# Nanobody recognition of a DUF3077 domain-containing protein

The target was a DUF3077 domain-containing protein. Its binding site was a helical surface of alanines and other nonpolar residues, interspersed with charged and polar side chains. All structures and outcomes described here were computed, not measured.

Target sequence: MFEKRSQPPSTFEVAATMAAIESLHGTLSMARALVVTGRAIDLAGLDREAARLCAAVACLPGDSGRALLDPLQTLTREVDLLTGCMPRP

Starting nanobody: QVQLQESGGGLVQPGGSLRLSCAASGSIERFLSMGWYRQAPGKQRELVAAILRGGGTDYADSVKGRFTISRDNAKNTVYLQMNSLKPEDTAVYYCTAIDTDANDIYWGQGTQVTVSS

A model of the two together, with the target as the first chain:
């Protein structure tokens, strides 16, 4: 049994946040492909999910969130592209 | 370097309202997101509300239906409208911005909100 202090939660949180960004990006890319082919997709809450991830990155301690800024920007650009393909309410 | 300045905090009775403002020293249109966080004495900092460049928002469960985040790009300002305030909303409120062009995250100095009789 190690007496060495456990790694701070920030390392796990960074990896979990990155995984969440990648997962949502994959979902959005697939959804955009379906919308382009004329399929009706319920995209409610996409902006909320993206805003939640932005907030999570900002709350990461120290500089640890900096590595996630490029993936985060790519994600939000996909949200913008997808909403631009949808009829407006 | 962009600077964020919060204002609008103060002392208010339970059930009252306050509007916080966060003025940026430069254009906010290019920021990926802006948001509000709060930290009460002896507690960890928590998200209150976030808003994306495209308008998407997210709120902490504890403030949903009572608080509204909004932005005014012409004034380079983000707002937090706080209604139906409760003593547990007492905290220092911080404004944040994510600037992917500069690869940086900005924080304001904070503004005190106190909800007490």
């Amino acid at each position: 049994m190690f007496e060495k202090r456990s790694q701070p939660p920030s390392t796990f949180e960074v990896a979990a946040t990155m995984a969440a960004i990648e997962s949502l990006h994959g979902t959005l890319s697939m959804a955009r492909a379906l919308v382009v082919t004329g399929r009706a997709i319920d995209l409610a809450g996409l902006d909320r999910e993206a805003a939640r991830l932005c907030a999570a990155v900002a709350c990461l301690p120290g500089d640890s969130g900096r590595a996630l800024l490029d993936p985060l920007q790519t994600l939000t650009r996909e949200v913008d592209l997808l909403t631009g393909c949808m009829p407006r309410p | 370097q962009v600077q964020l300045q919060e204002s609008g905090g103060g002392l208010v009775q339970p059930g009252g309202s306050l509007r916080l403002s966060c003025a940026a020293s430069g254009s906010i249109e290019r920021f990926l997101s802006m948001g509000w966080y709060r930290q009460a004495p002896g507690k960890q900092r928590e998200l209150v509300a976030a808003i994306l460049r495209g308008g998407g928002t997210d709120y902490a469960d504890s403030v949903k239906g009572r608080f509204t985040i909004s932005r005014d790009n012409a004034k380079n300002t983000v707002y937090l409208q706080m209604n139906s305030l409760k003593p547990e909303d007492t905290a220092v409120y911080y404004c944040t911005a994510i600037d992917t062009d500069a690869n940086d995250i900005y924080w304001g100095q904070g503004t005190q909100v106190t909800v007490s009789s």

Residues are numbered sequentially along each chain, not by an antibody convention. All substitutions were made in the nanobody, each on the current lead, which at first was the starting design.

Trial 1. I98F + I105Q changed two CDR3 isoleucines. I98 had rested against target C54 and A58, and I105 against target A58 and L69. The variant's predicted hold on the target was far looser than the lead's. No reliable bound arrangement emerged, so new contacts could not be assigned. A bulky ring and a polar amide may have suited this nonpolar patch poorly.

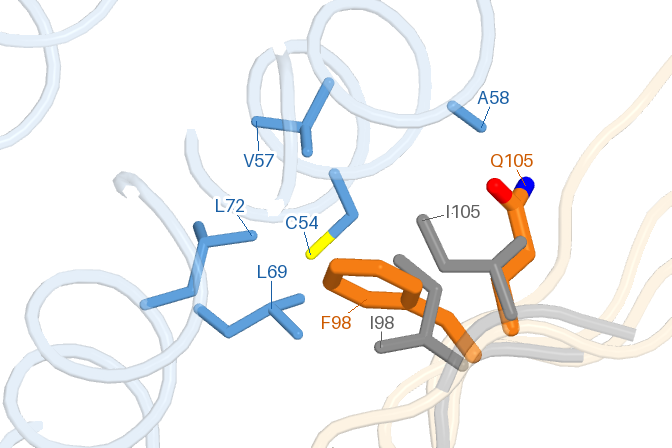
I98F + I105Q near target C54, A58 and L69, with old side chains in gray, new ones in orange and target residues in blue. Dashes in these pictures mark polar contacts in a single prediction; a bond that most other predictions lack is treated as absent in the text.

Trial 2. G56H + N103Y replaced a CDR2 glycine that grazed target D47 and A51, and a CDR3 asparagine that lay against target R66 and hydrogen-bonded to it through the backbone. Predicted binding was reduced. The complex could not be modelled with confidence, leaving the cause unresolved.

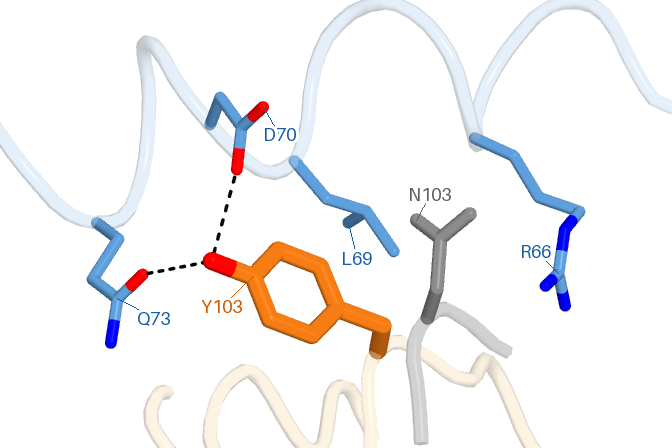
N103Y near target R66, L69, D70 and Q73.

Trial 3. D58Y altered a CDR2 aspartate lying against target R48, A51 and R52. It appeared beneficial to predicted binding, and the variant became the current lead. Tyrosine met the same three residues. Its broad ring probably covered the alanine and the long arginine side chains better, evidently outweighing the loss of a complementary charge.

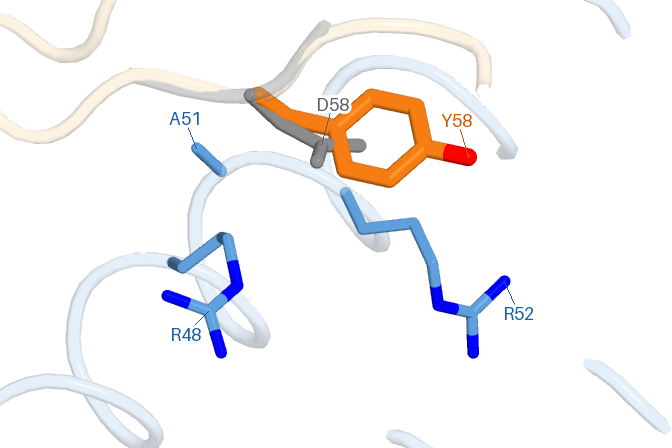
D58Y beside target R48, A51 and R52.

Trial 4. L52I + T100S changed a CDR2 leucine touching target A50, A51 and C54, and a CDR3 threonine touching target L69 and Q73. The pair was predicted to enhance affinity and was carried forward. I52 kept the same partners, while S100 hydrogen-bonded to target Q73 but left L69, and nanobody L32 lost target C54. These contacts did not readily explain the gain.

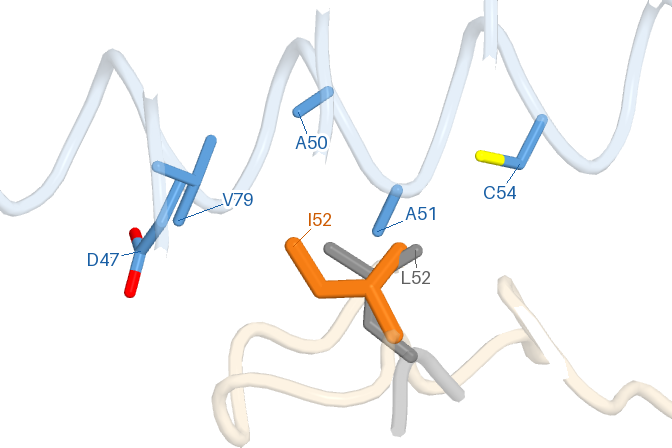
L52I beside target A50, A51 and C54.

Trial 5. L32I + D104E involved a CDR1 leucine against target L72 and Q73, and a CDR3 aspartate in a salt bridge with target R66. Incorporating both raised predicted affinity, giving a new lead. I32 additionally reached target T76, and E104 preserved the bridge. Nanobody Y37 gained target A58, and nanobody I52 gained target D47. Altered branching or the longer acid may have seated the loops better.

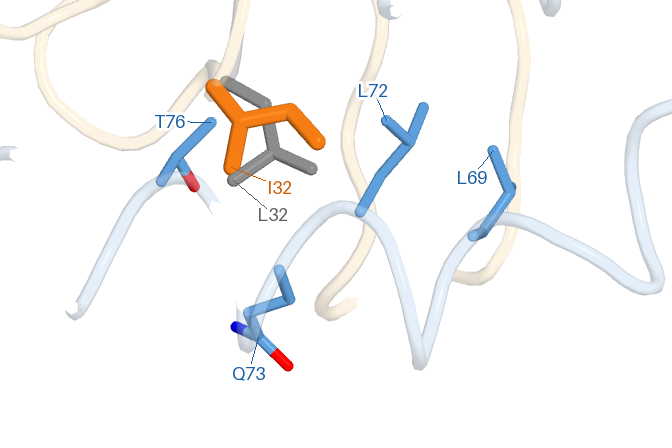
L32I beside target L72, Q73 and T76.

Trial 6. R53S + G56I replaced, in CDR2, an arginine salt-bridged to target D80 and the glycine skimming target D47 and A51. The modelled hold was looser than the current lead's. S53 only brushed target T76 and D80, and I56 met target D47, which nanobody I52 no longer touched. Losing the charge pair was a plausible cause, though a large residue at 56 may also have contributed.

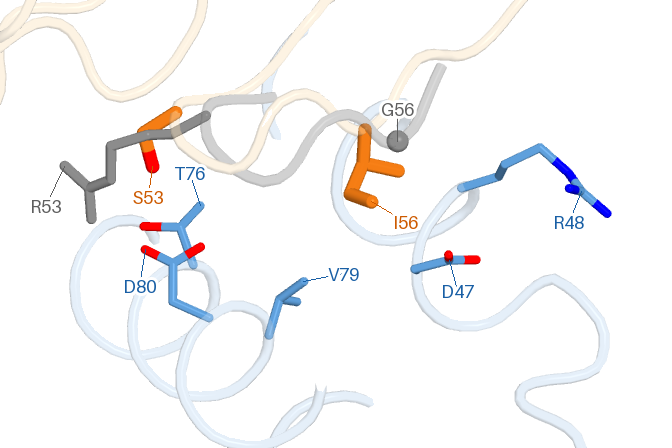
R53S + G56I near target D47, T76 and D80.

Trial 7. N103H changed the CDR3 residue whose backbone hydrogen-bonded to target R66. Predicted binding was essentially unchanged, and the lead stood. Histidine kept that bond, touched target L69 and added a hydrogen bond to target D70. The extra contacts brought no net benefit, perhaps because exposed polar groups bond about as well with water.

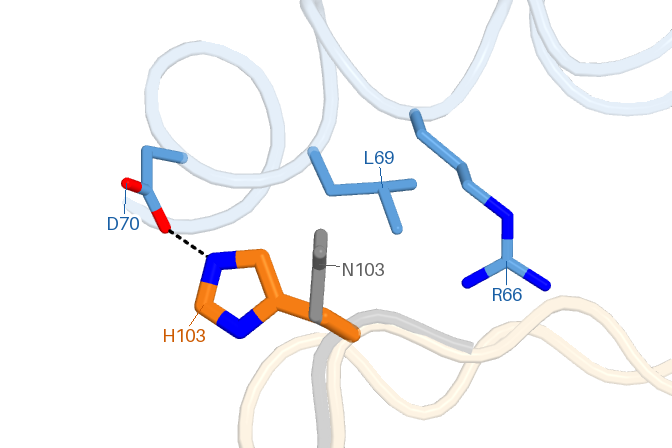
N103H beside target R66, L69 and D70.

Trial 8. A50M + T57W enlarged two CDR2 residues with only marginal contacts, the alanine with target A51 and A55 and the threonine with target R48 and A51. The pair appeared detrimental to predicted binding. M50 pressed against target C54 and A55, while framework Y37 lost its packing against target A55, and W57 remained marginal. Methionine may have crowded an already occupied surface.

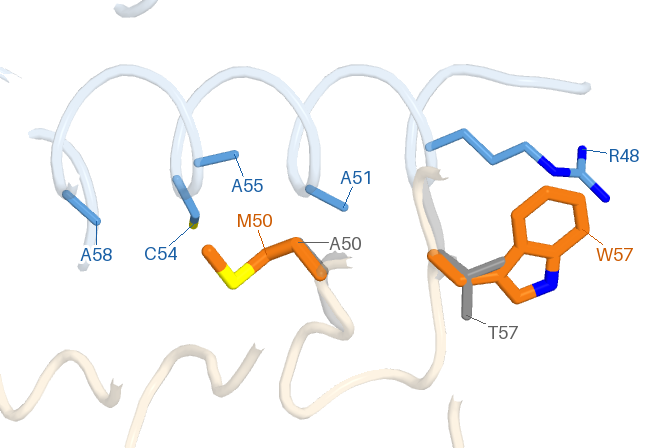
A50M + T57W near target R48, A51, C54 and A55.

Trial 9. Y58L + N103L replaced the tyrosine covering target R48, A51 and R52, and the asparagine whose backbone bonded to target R66. The variant was predicted to lower affinity greatly. L58 retained all three partners, and L103 kept the backbone bond and touched target L69, which nanobody S100, by then in contact with it, lost. Leucine probably substituted poorly for a flat ring against arginines, although the change at 103 could have shared responsibility.

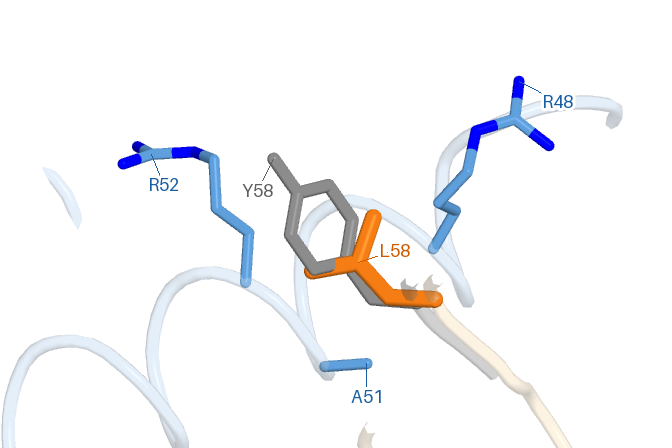
Y58L beside target R48, A51 and R52.

Trial 10. G54N + T57A changed a CDR2 glycine just within reach of target D80 and the threonine grazing target R48 and A51. Incorporating them boosted predicted affinity, and the variant became the current lead. N54 lay against target V79 and T83 and hydrogen-bonded to T83. Nanobody A57 stayed peripheral, and nanobody I52 lost target C54. The added polar anchor was the likelier source of the gain, but neither substitution was tested alone.

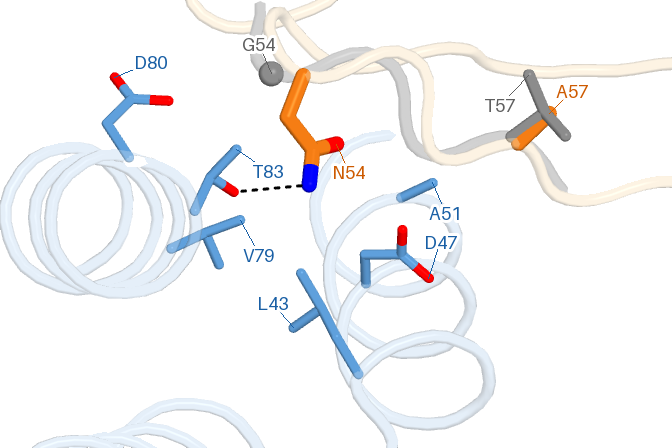
G54N + T57A near target A51, V79, D80 and T83.

Trial 11. E29S + A102D altered a CDR1 and a CDR3 residue, neither in lasting contact with the target. The predicted hold was neither firmer nor looser, so the lead was retained. Neither replacement engaged the target, and contact with target L69 merely passed from nanobody S100 to N103. Both positions probably faced solvent.

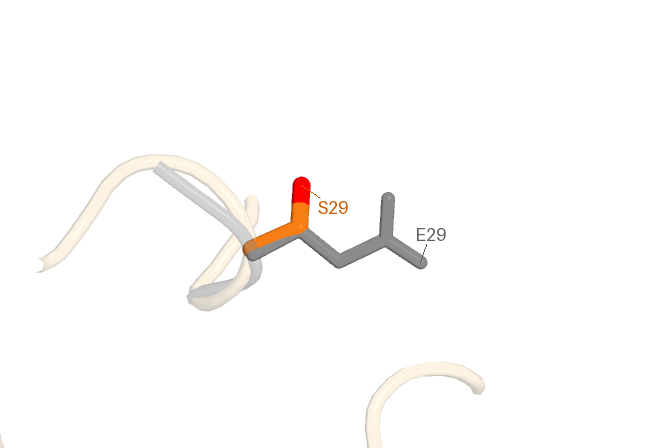
E29S, with no target residue near enough to be drawn.

Trial 12. I32L + S100V changed the isoleucine against target L72 and T76, and the serine that touched target L69 and hydrogen-bonded to Q73. Binding was predicted to weaken. L32 added target C54 and Q73, but V100 had no hydroxyl with which to bond. Nanobody D101 also lost its hydrogen bond to target Q73, and nanobody N54 its packing against target V79 and T83. The extra nonpolar contact apparently did not repay these losses.

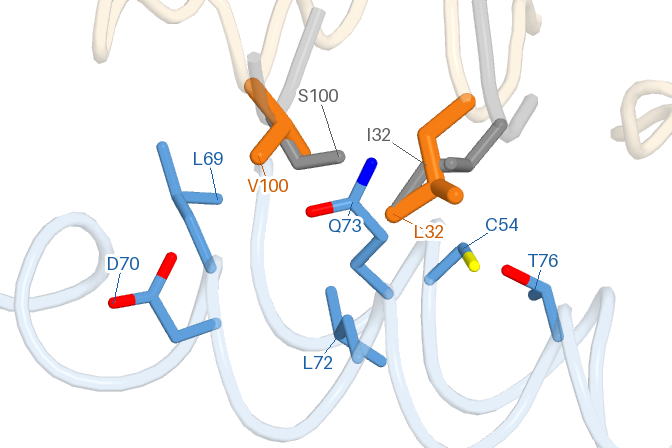
I32L + S100V near target C54, L69, L72, Q73 and T76.

Trial 13. R53N + Y58G removed the arginine paired with target D80 and the ring lying on target R48, A51 and R52. The combination appeared severely detrimental to predicted binding. N53 found no stable partner, and G58 scarcely reached the tyrosine's three. A new backbone hydrogen bond from nanobody Y59 to target R52 evidently could not offset the loss of two likely anchors.

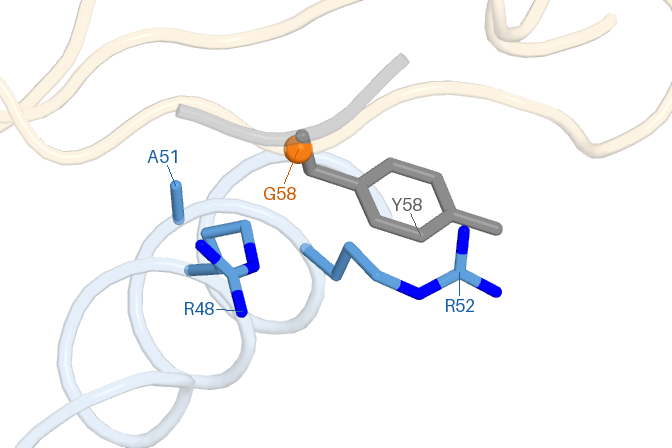
Y58G beside target R48, A51 and R52.

Trial 14. E29S, made alone, changed the CDR1 glutamate that had no persistent target partner. It was predicted to preserve affinity and was not adopted. Serine likewise made no lasting contact, suggesting that the charge here mattered little.

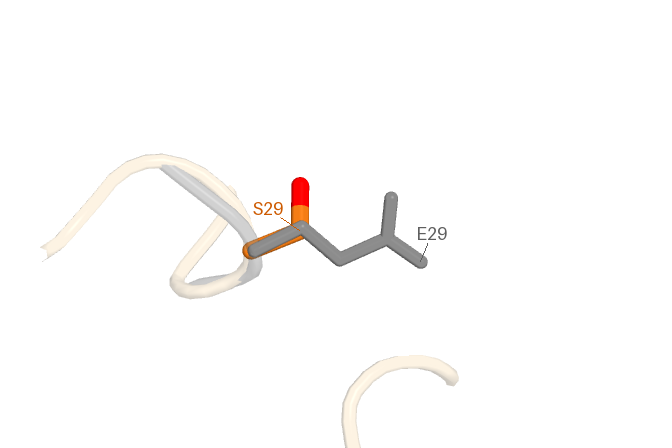
E29S, shown without target residues because none lies close enough.

Trial 15. I32V + A57L shortened the isoleucine touching target L72 and T76 and enlarged the alanine near target R48 and A51. Incorporating the pair reduced predicted affinity. V32 kept only target T76, and L57 remained marginal. Nanobody S100 hydrogen-bonded to the backbone of target L69 instead of to Q73, and nanobody N54 lost its packing against target T83. Valine may have been too short to bridge its two partners.

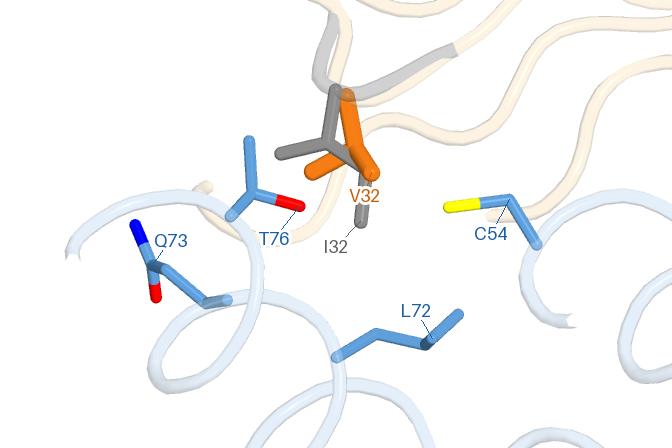
I32V near target L72, Q73 and T76.

Trial 16. I32F + N54K replaced the isoleucine on target L72 and T76, and the asparagine that touched target V79 and hydrogen-bonded to T83. The modelled hold was far looser than the current lead's. F32 met target C54, T76 and V79 but not L72. K54 touched target D80 and T83 without a salt bridge or hydrogen bond, and nanobody S100 lost its bond to target Q73. The larger side chains may have displaced the loops.

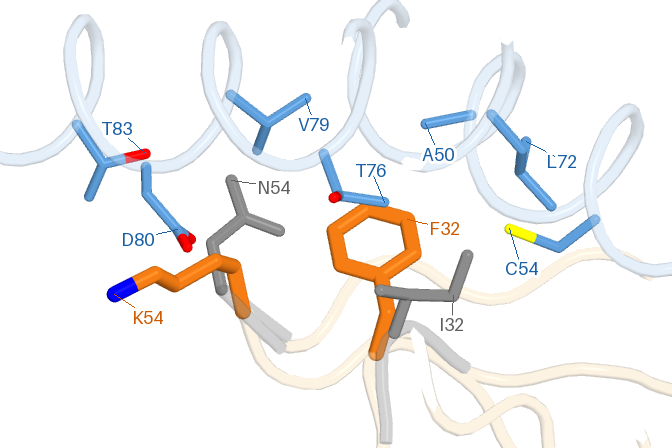
I32F + N54K near target C54, L72, T76, V79, D80 and T83.

The best design overall came from trial 10 and carried L32I + L52I + G54N + T57A + D58Y + T100S + D104E. Its interface was modelled with confidence, and it was predicted to bind far better than the starting nanobody.

Final nanobody: QVQLQESGGGLVQPGGSLRLSCAASGSIERFISMGWYRQAPGKQRELVAAIIRNGGAYYADSVKGRFTISRDNAKNTVYLQMNSLKPEDTAVYYCTAIDSDANEIYWGQGTQVTVSS

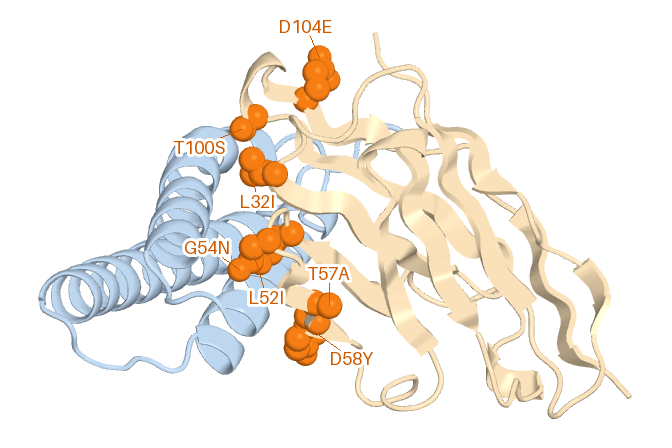
The final complex, with the target in pale blue, the nanobody in pale orange and side chains that differ from the start as orange spheres.

For this target, the predictions favored a close-fitting nonpolar center. Nanobody I32 covered target L72 and T76, I52 covered target D47, A50 and A51, and I98 and I105 covered target C54, A58 and L69. The framework contributed through nanobody Y37 and L47 on target A55. An aromatic ring was preferred at nanobody position 58, against target R48, A51 and R52, and this was the only gain traced to a single substitution.

Around that center, the predictions favored matched polar partners: nanobody R53 for target D80, an acid at 104 for target R66, a small hydroxyl-bearing residue at 100 for target Q73, and asparagine at 54 for target T83. Nanobody positions 29 and 102 tolerated the changes tried, and 103 accepted histidine. The predictions disfavored variants that added bulk at nanobody positions 50, 56, 57 or 98, replaced I32 or Y58, or removed those polar partners. Because these substitutions came in pairs, the cost of each one remained an inference.